# An antibody Fv against a Brevundimonas DUF3297 family protein

The surface that the Fv covered on this DUF3297 family protein from Brevundimonas centred on a hydrophobic patch, formed mainly by strands and a short helix. Around it lay a loop rich in proline and serine, a polar stretch with exposed backbone, and a basic loop.

Target sequence: MSDTLPDRLSVDPSSPFHDGELLARGIGIRFKGEEKTNVEEYCISEGWVRLALGNRVDRKGKPLTVKLQGPVEAFIKAD

Starting Fv: VH: EVKLVESGGGLVKPGGSLKLSCTASGITISEFPMSWVRQIPEKRLEWVASIYENGKTFYPDSVKGRFTISRDNVRNILYLQMSSLRSEDTALYYCARLQYPGYWGQGTLVTVSS VL: DIVMTQAAFSNPVTLGTSASISCRSTKSIYGMSTYGRLYWYLQKPGQSPQLLIYQTSNLASGVPDRFSSSGSGTDFTLRISRVEAEDVGVYYCAQDLFGRITFGGGTKLEIK

Predicted complex (target, then binder):
Amino acid sequence: MSDTLPDRLSVDPSSPFHDGELLARGIGIRFKGEEKTNVEEYCISEGWVRLALGNRVDRKGKPLTVKLQGPVEAFIKAD
Amino acid sequence: EVKLVESGGGLVKPGGSLKLSCTASGITISEFPMSWVRQIPEKRLEWVASIYENGKTFYPDSVKGRFTISRDNVRNILYLQMSSLRSEDTALYYCARLQYPGYWGQGTLVTVSS
Amino acid sequence: DIVMTQAAFSNPVTLGTSASISCRSTKSIYGMSTYGRLYWYLQKPGQSPQLLIYQTSNLASGVPDRFSSSGSGTDFTLRISRVEAEDVGVYYCAQDLFGRITFGGGTKLEIK
Repeated sequence: MSDTLPDRLSVDPSSPFHDGELLARGIGIRFKGEEKTNVEEYCISEGWVRLALGNRVDRKGKPLTVKLQGPVEAFIKAD
Repeated sequence: EVKLVESGGGLVKPGGSLKLSCTASGITISEFPMSWVRQIPEKRLEWVASIYENGKTFYPDSVKGRFTISRDNVRNILYLQMSSLRSEDTALYYCARLQYPGYWGQGTLVTVSS
Repeated sequence: DIVMTQAAFSNPVTLGTSASISCRSTKSIYGMSTYGRLYWYLQKPGQSPQLLIYQTSNLASGVPDRFSSSGSGTDFTLRISRVEAEDVGVYYCAQDLFGRITFGGGTKLEIK
């Protein structure tokens, strides 16, 4: 079992980048050096995050998001 | 107005098969995750199947390999094919959109008994 | 799988007072987001369940604002201010982080 996190990860179970067992370990994201707690998806190699816009949802019940470009780090949270 | 109506429940012997239907109106079931949830009266809810908009399916270990969720997108019908039924599968079976906005049918009773 | 744990009964409450119902998960259901994938459902006597809360703290459509929910880590609380007779029933928490859904055992709300 690797401690290395994937290049891309999504909280959406319908995404090909979803990994529920990994997500259940608690994933932290730093974007541009700052921890973000509203991350719905990230990609390290392409350098972006999708952040939830408050608690708003689309008509399918999925969080509304904005995609922001910049350096991404992922890590397993201790808590 | 969203309406989910389950049908196809009944009495079946152990080892038998049964196919449940859920006729949906007011919602296009191929656009949303849809689920089946069962309940023995006065007992807990138990999820038994989901199908996502991309066709991906999920099952708990208790029914995996015995139950198959599917849908007819033209008729807007959700199905649950149950096989190798056991007495512990006896329950009221709900068709549901579990996530927001949250819709549930009235349930259809499945009784598995000798 | 993530196990969701609830007490089977709440302490009986007097109409018009507040009630709290707890739910605990065996693992984080937040993933990478503040909005954990926690749901609350109410099943009134003789009825199908109805959605009350999604994403840990969002009220479903038509749910009165006297209902609220919060969570921290693996601990989640549903609160009902000014409990009414229509609030009687069984409250279930659930999660869907894995695409595999698990329900808590349900907590029955009782009125004195």

All structures and outcomes described here were predicted by a model, and none was tested experimentally. Numbering runs sequentially along each chain. Binder residues are marked VH or VL, and unmarked residues belong to the target.

At the start, VL Met32 lay in the hydrophobic patch, VH Tyr52 rested against Pro13 and Ser14, and VH Glu53 formed a salt bridge with Lys62. Each variant was built on and compared with the reference, meaning the best design up to that point.

## CDR-H2, CDR-L1 and their neighbours

The first edit, VH Lys56 to Ala, shortened a side chain that only grazed Pro13. The variant was predicted to be a compromised binder. It could not be placed reliably on the target, and the lysine's marginal contact did not explain the loss.

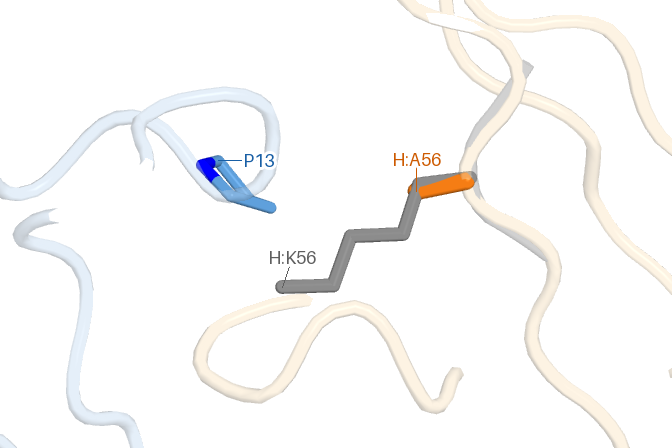
VH Lys56 to Ala near Pro13, with the old side chain gray, the new one orange and target residues blue. Only one of the repeated predictions is pictured each time, with dashes for its possible hydrogen bonds; the description keeps to bonds found in a majority of the models.

VL Thr34 to Asp changed a residue whose backbone hydrogen-bonded to that of Thr37. Predicted binding was essentially unchanged. The aspartate kept the bond and leaned on Thr37, consistent with a contact that relied mostly on the main chain.

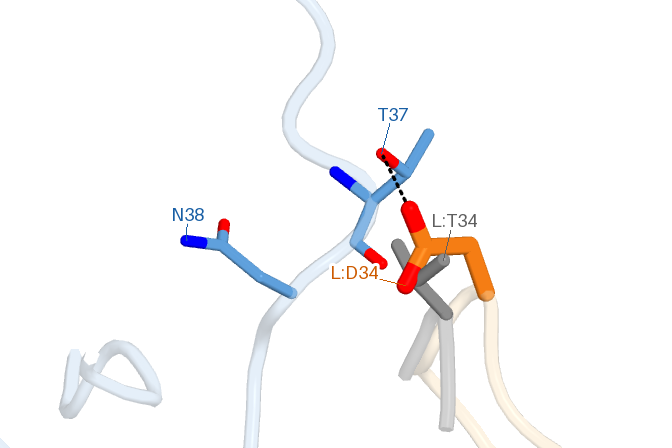
VL Thr34 to Asp beside Thr37 and Asn38.

The next variant combined VH Tyr52 to Ser, VL Ser33 to Pro and VL Asp96 to Gly. The tyrosine had covered Pro13 and Ser14, the serine had hydrogen-bonded to Glu40, and the aspartate had brushed Pro13. The computed result was a loss of binding. No dependable pose emerged, and the effects of the edits could not be separated.

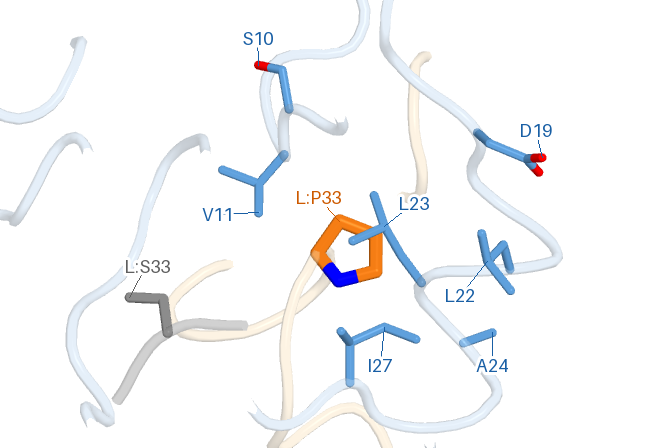
VL Ser33 to Pro, with the variant laid onto the earlier design's pose, shown with Val11, Leu23 and Ile27.

VL Gly31 to Val, VL Gly36 to Asn and VL Arg37 to Lys came together. The first position had skimmed Leu23, Gly26 and Ile27, the second had no lasting contact, and the third had grazed Val11 and Pro13. This variant was expected to bind about as well as the reference. Although the valine met Leu23 and the lysine formed a salt bridge with Glu40, the starting design remained the reference.

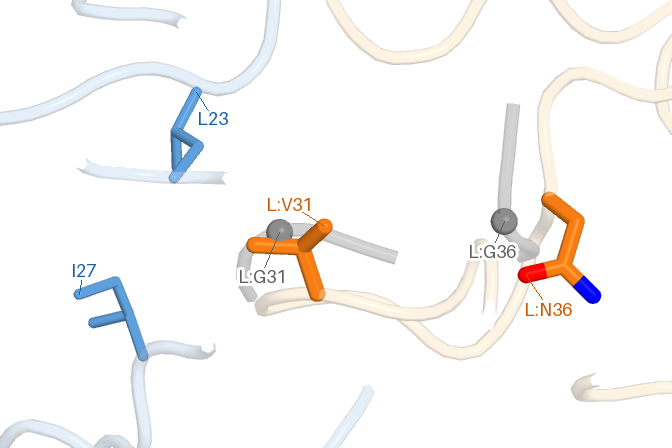
VL Gly31 to Val and VL Gly36 to Asn, shown with Leu23 and Ile27.

## CDR-L3 and the VL framework

VL Phe98 to Leu replaced a ring that lay against Gly20 and Ala24 on the helix. The edit improved modelled binding, and the variant became the reference. The leucine kept the Gly20 contact, while hydrogen bonds from VL Ser33 to Glu40 and from VL Asn58 to the Asn55 backbone disappeared. A smaller aliphatic side chain may have fitted more easily against the helix.

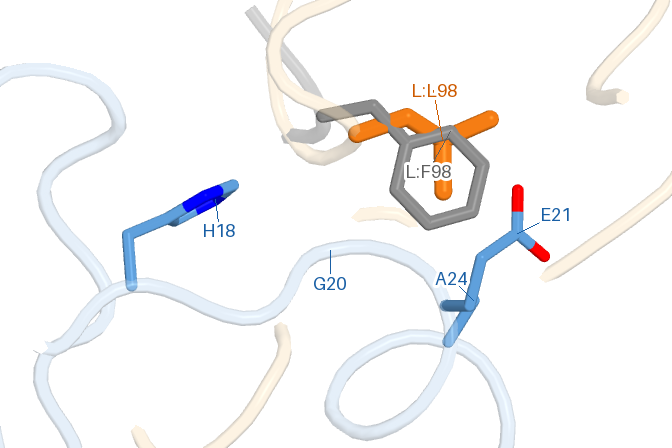
VL Phe98 to Leu facing His18, Gly20, Glu21 and Ala24.

VL Tyr54 to Lys altered a framework residue resting on Val57. In the model it behaved as a binder equivalent to the reference, and it was not kept. The lysine only brushed Asn55 and Val57, suggesting that the aromatic contact was dispensable.

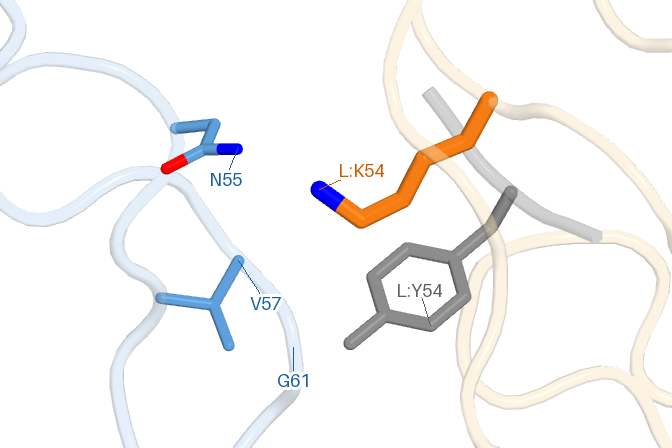
VL Tyr54 to Lys near Asn55, Val57 and Gly61.

## CDR-H2 at the proline and serine loop

VH Lys56 to Tyr replaced a side chain with no persistent target contact in this reference. Computed binding stayed about the same, and the edit was set aside. The ring skimmed the loop from Pro13 through Pro16, apparently too lightly to matter.

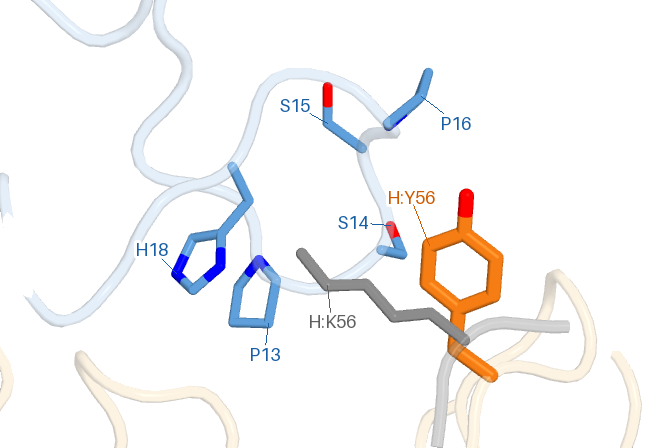
VH Lys56 to Tyr beside Pro13, Ser14, Ser15 and Pro16.

VH Lys56 to Arg changed the same unengaged lysine. The prediction was a gain in binding, and this variant became the reference. The arginine hydrogen-bonded to the backbone of Pro13 and Ser15. Elsewhere, VL Ser33 regained Glu40 and VL Tyr35 bonded to the Asn55 backbone. Since the charge was unchanged, the likely advantage was the guanidinium group, which can bridge neighbouring carbonyls.

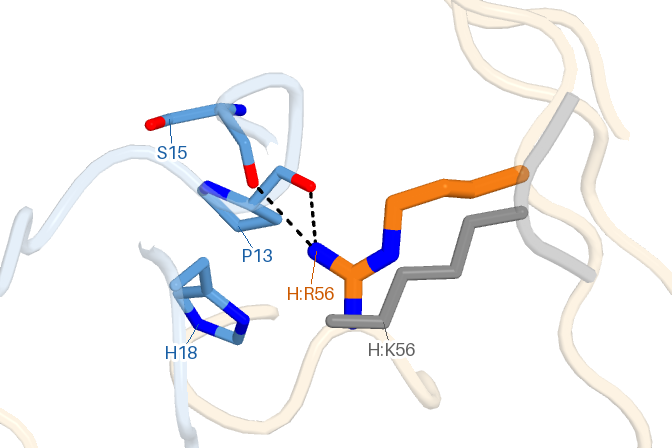
VH Lys56 to Arg beside Pro13, Ser15 and His18.

## Around CDR-L1 and the polar stretch

VH Arg56 to Phe was combined with VL Thr34 to Ile and VL Tyr35 to Leu. The old residues had all bonded to target backbone: the arginine at Pro13 and Ser15, the threonine at Thr37, and the tyrosine at Gly54 and Asn55. Next to the reference, the variant was predicted to bind worse. The new side chains lay against Pro16, Thr37 and Pro63 respectively, and the main-chain bond to Thr37 survived. Nonpolar contact probably failed to replace the lost hydrogen bonds, though no single edit could be blamed.

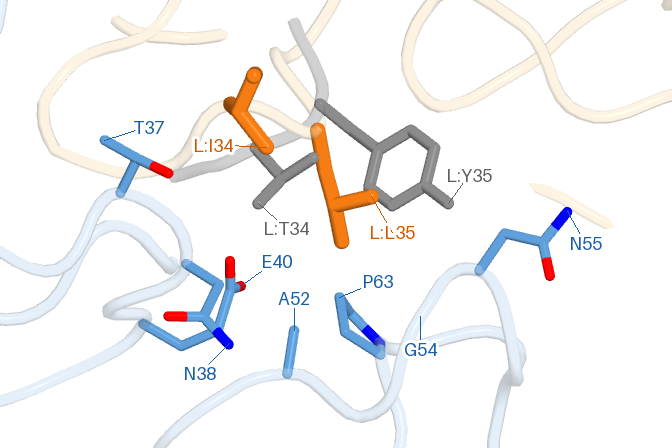
VL Tyr35 to Leu and VL Thr34 to Ile, shown with Thr37, Gly54, Asn55 and Pro63.

VL Ser33 to Pro, now alone, removed the hydroxyl that bonded to Glu40. It sharply reduced predicted binding. The proline sat against Thr37 and made a backbone bond with Asn38, while VL Gly31 lost its backbone bond with Ile27 and VH Tyr100 left Gly61. Proline restricts the main chain and lacks an amide hydrogen, so it may have displaced the loop and shifted the pose.

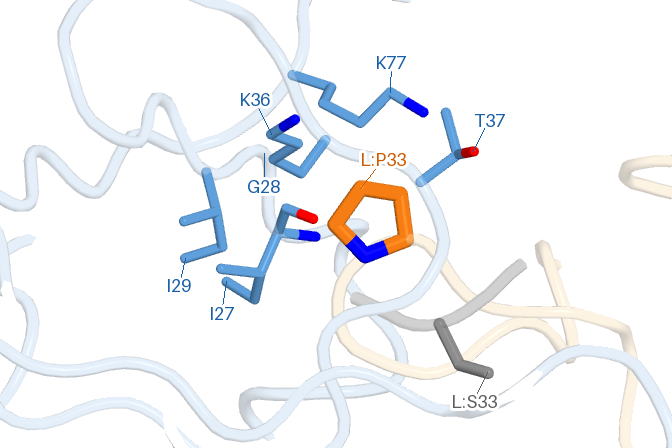
VL Ser33 to Pro, with the old binder laid onto the new pose, near Ile27, Ile29 and Thr37.

VH Phe32 to Tyr, VL Thr34 to Asp and VL Gly36 to Val followed. The phenylalanine had rested on Lys60, the threonine had engaged Thr37 and Asn38, and the glycine had no stable contact. The variant was modelled as an improved binder, and all three edits were carried forward. The tyrosine stayed on Lys60, the aspartate hydrogen-bonded to Thr37, and the valine found no partner. VL Tyr30 reached Lys77, and VL Ser33 and VL Tyr35 closed on Asn38, although some other contacts lapsed. The aspartate alone had been neutral earlier, and the source of the gain remained unresolved.

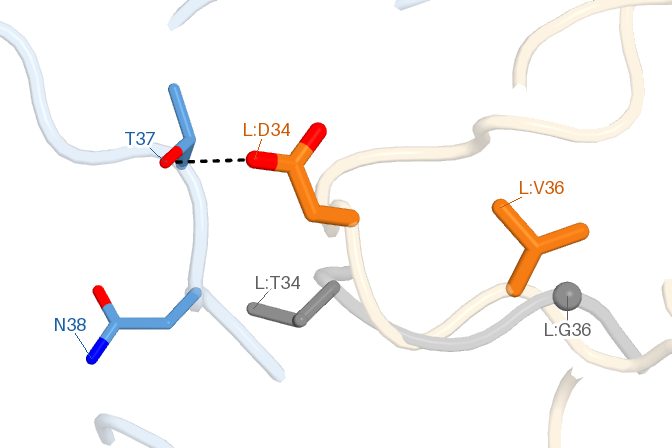
VL Thr34 to Asp and VL Gly36 to Val, shown with Thr37 and Asn38.

## CDR-L3 at the helix and CDR-H1 at the basic loop

VL Leu98 to Phe put the ring back where leucine touched Gly20. Predicted binding was severely impaired. The phenylalanine lay against Val11 and Leu23 and bonded through its backbone to His18, while VL Leu97 lost its own contacts with His18 and Leu23. The larger residue seemed to have displaced its neighbour.

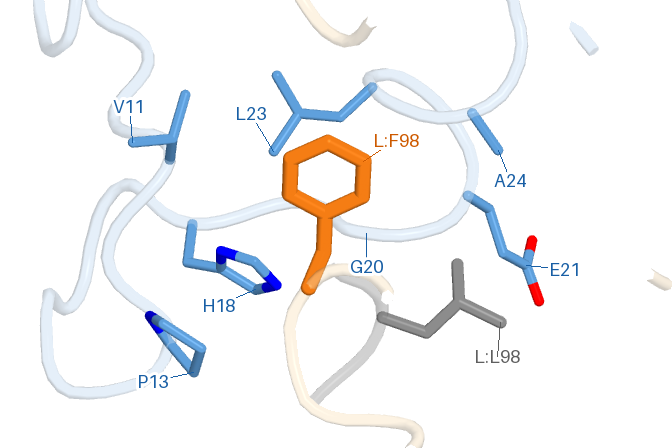
VL Leu98 to Phe among Val11, His18, Gly20 and Leu23.

VH Pro33 to Ala changed a residue with no sustained target contact. The computed call was a gain in binding, making this the new reference. The alanine also stayed off the target, but the VH Glu31 backbone bonded to Lys60, and VH Tyr100 settled against Arg59 and Lys60. Removing the proline may have let nearby residues adapt to the basic loop.

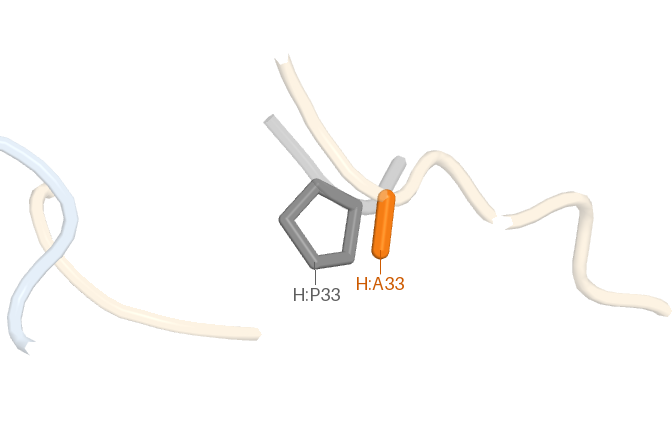
VH Pro33 to Ala, with no target residue close enough to be drawn.

VL Leu98 to Phe was repeated on this reference, where leucine still touched Gly20. The variant was expected to bind worse. This time the ring lay on Gly20 and Ala24, and VL Arg37 lost Pro13, as it had in the previous reversal. The extra bulk apparently disturbed nearby packing.

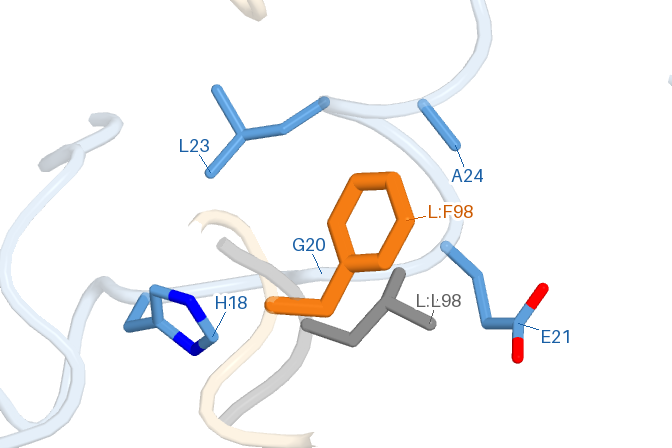
VL Leu98 to Phe beside Gly20, Leu23 and Ala24.

VH Arg56 to Lys and VL Asp34 to Asn then accompanied VL Leu98 to Phe. The arginine had bonded to Pro13, Ser15 and His18 and the aspartate to Thr37, while the leucine had touched Gly20. Together the edits greatly reduced modelled binding. The lysine only grazed its loop, the asparagine kept the Thr37 backbone bond, and the phenylalanine took over His18 and Leu23 from VL Leu97. Earlier single edits suggested that both the lysine and the phenylalanine contributed.

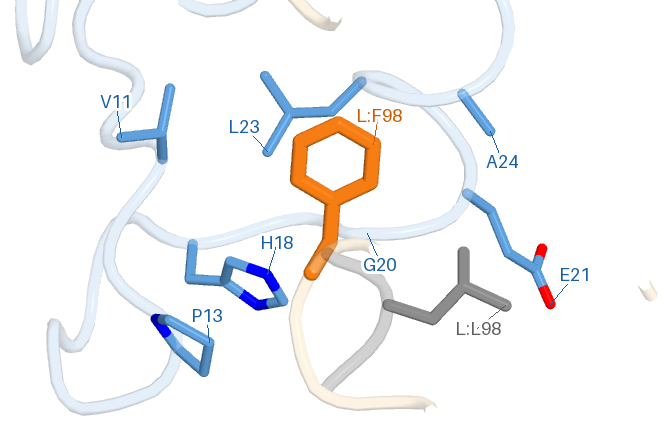
VL Leu98 to Phe near His18, Gly20 and Leu23.

## The hydrophobic patch and the periphery

VL Met32 to Phe came with VL Asp96 to Glu and VL Leu98 to Phe. The methionine had nestled among Leu9, Ser10, Val11, Leu23, Ile27, Ile29, Val39 and Tyr42, the aspartate had brushed Pro13, and the leucine had touched Gly20. The variant was predicted to be a badly compromised binder. VL Phe32 occupied much the same patch, the glutamate made no lasting contact, and VL Phe98 met Leu23 and Ala24. Because that last edit was harmful alone, the cost of replacing the methionine remained unknown.

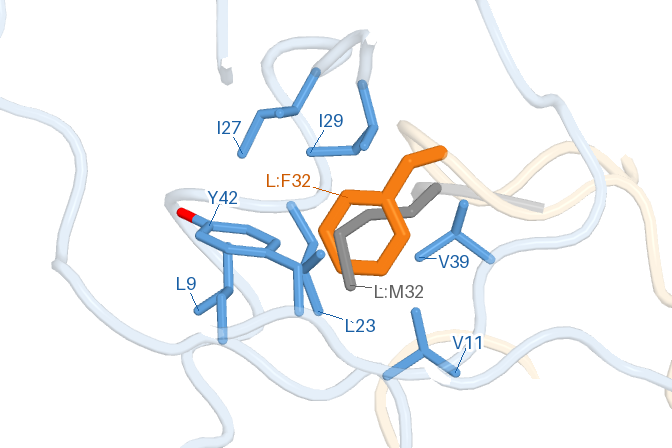
VL Met32 to Phe among Leu9, Val11, Leu23, Ile27, Ile29, Val39 and Tyr42.

VL Ile101 to Thr altered a CDR-L3 residue without a regular target partner. Expected binding was about the same, and the reference stood. The threonine likewise stayed clear, and a regained bond between VL Asn58 and the Asn55 backbone brought no evident benefit.

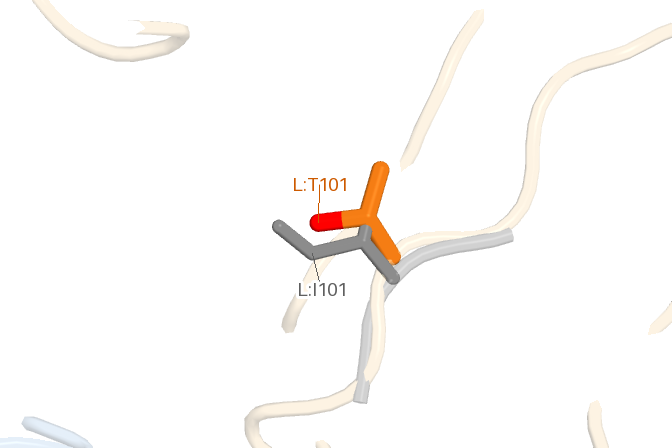
VL Ile101 to Thr, with no target residue near enough to appear.

VH Thr28 to Ile changed a similarly unengaged residue in CDR-H1. The prediction was no real change in binding, and the edit was not kept. The isoleucine made no stable contact either, which probably explained the result.

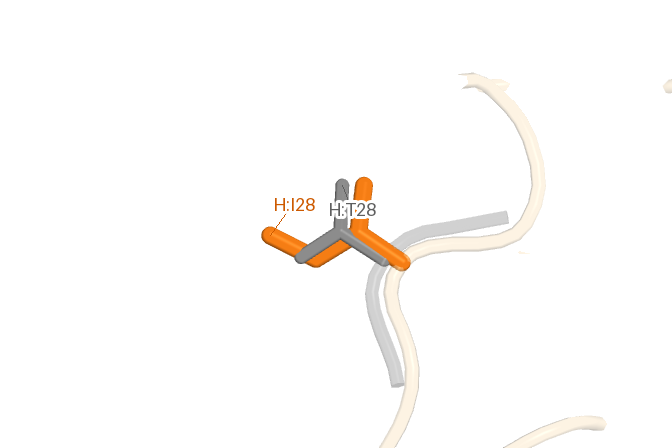
VH Thr28 to Ile, with no target residue within drawing range.

## The whole interface

The best design was the reference established by VH Pro33 to Ala. It also carried VH Phe32 to Tyr, VH Lys56 to Arg, VL Thr34 to Asp, VL Gly36 to Val and VL Phe98 to Leu. Its interface was modelled with confidence, and it was predicted to bind far better than the starting Fv.

Final Fv: VH: EVKLVESGGGLVKPGGSLKLSCTASGITISEYAMSWVRQIPEKRLEWVASIYENGRTFYPDSVKGRFTISRDNVRNILYLQMSSLRSEDTALYYCARLQYPGYWGQGTLVTVSS VL: DIVMTQAAFSNPVTLGTSASISCRSTKSIYGMSDYVRLYWYLQKPGQSPQLLIYQTSNLASGVPDRFSSSGSGTDFTLRISRVEAEDVGVYYCAQDLLGRITFGGGTKLEIK

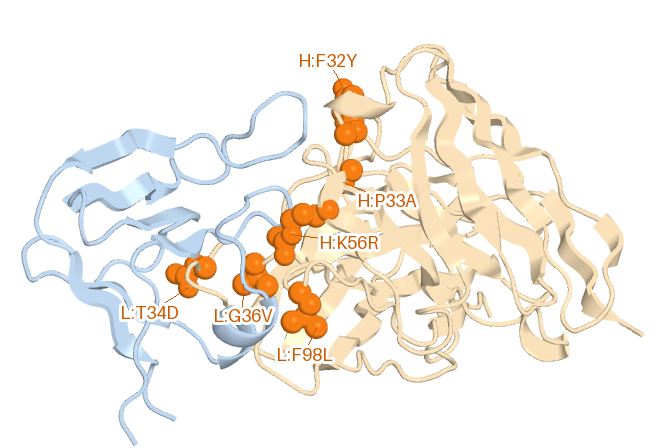
The final complex, with the target pale blue, the binder pale orange and the side chains that differ from the start as orange spheres.

The predictions most clearly favoured arginine at VH 56 to bond with the Pro13 and Ser15 backbone, leucine at VL 98 against the helix, and alanine over proline at VH 33. They also favoured keeping VL Ser33, the partner of Glu40, in a loop that paired with the backbone of Ile27, Thr37 and Val39.

Other features of the preferred model were less firmly established. It had a flexible hydrophobic residue, VL Met32, in the central patch, tyrosines at VH 52 and VL 35 against the flanking loops, and acidic VH Glu31 and VH Glu53 facing Arg59, Lys60 and Lys62.

The predictions argued against proline at VL 33, phenylalanine at VL 98 and alanine at VH 56, and against trading several hydrogen-bonding side chains for nonpolar ones at once. New contacts alone did not reliably improve computed binding, particularly when neighbouring residues lost theirs.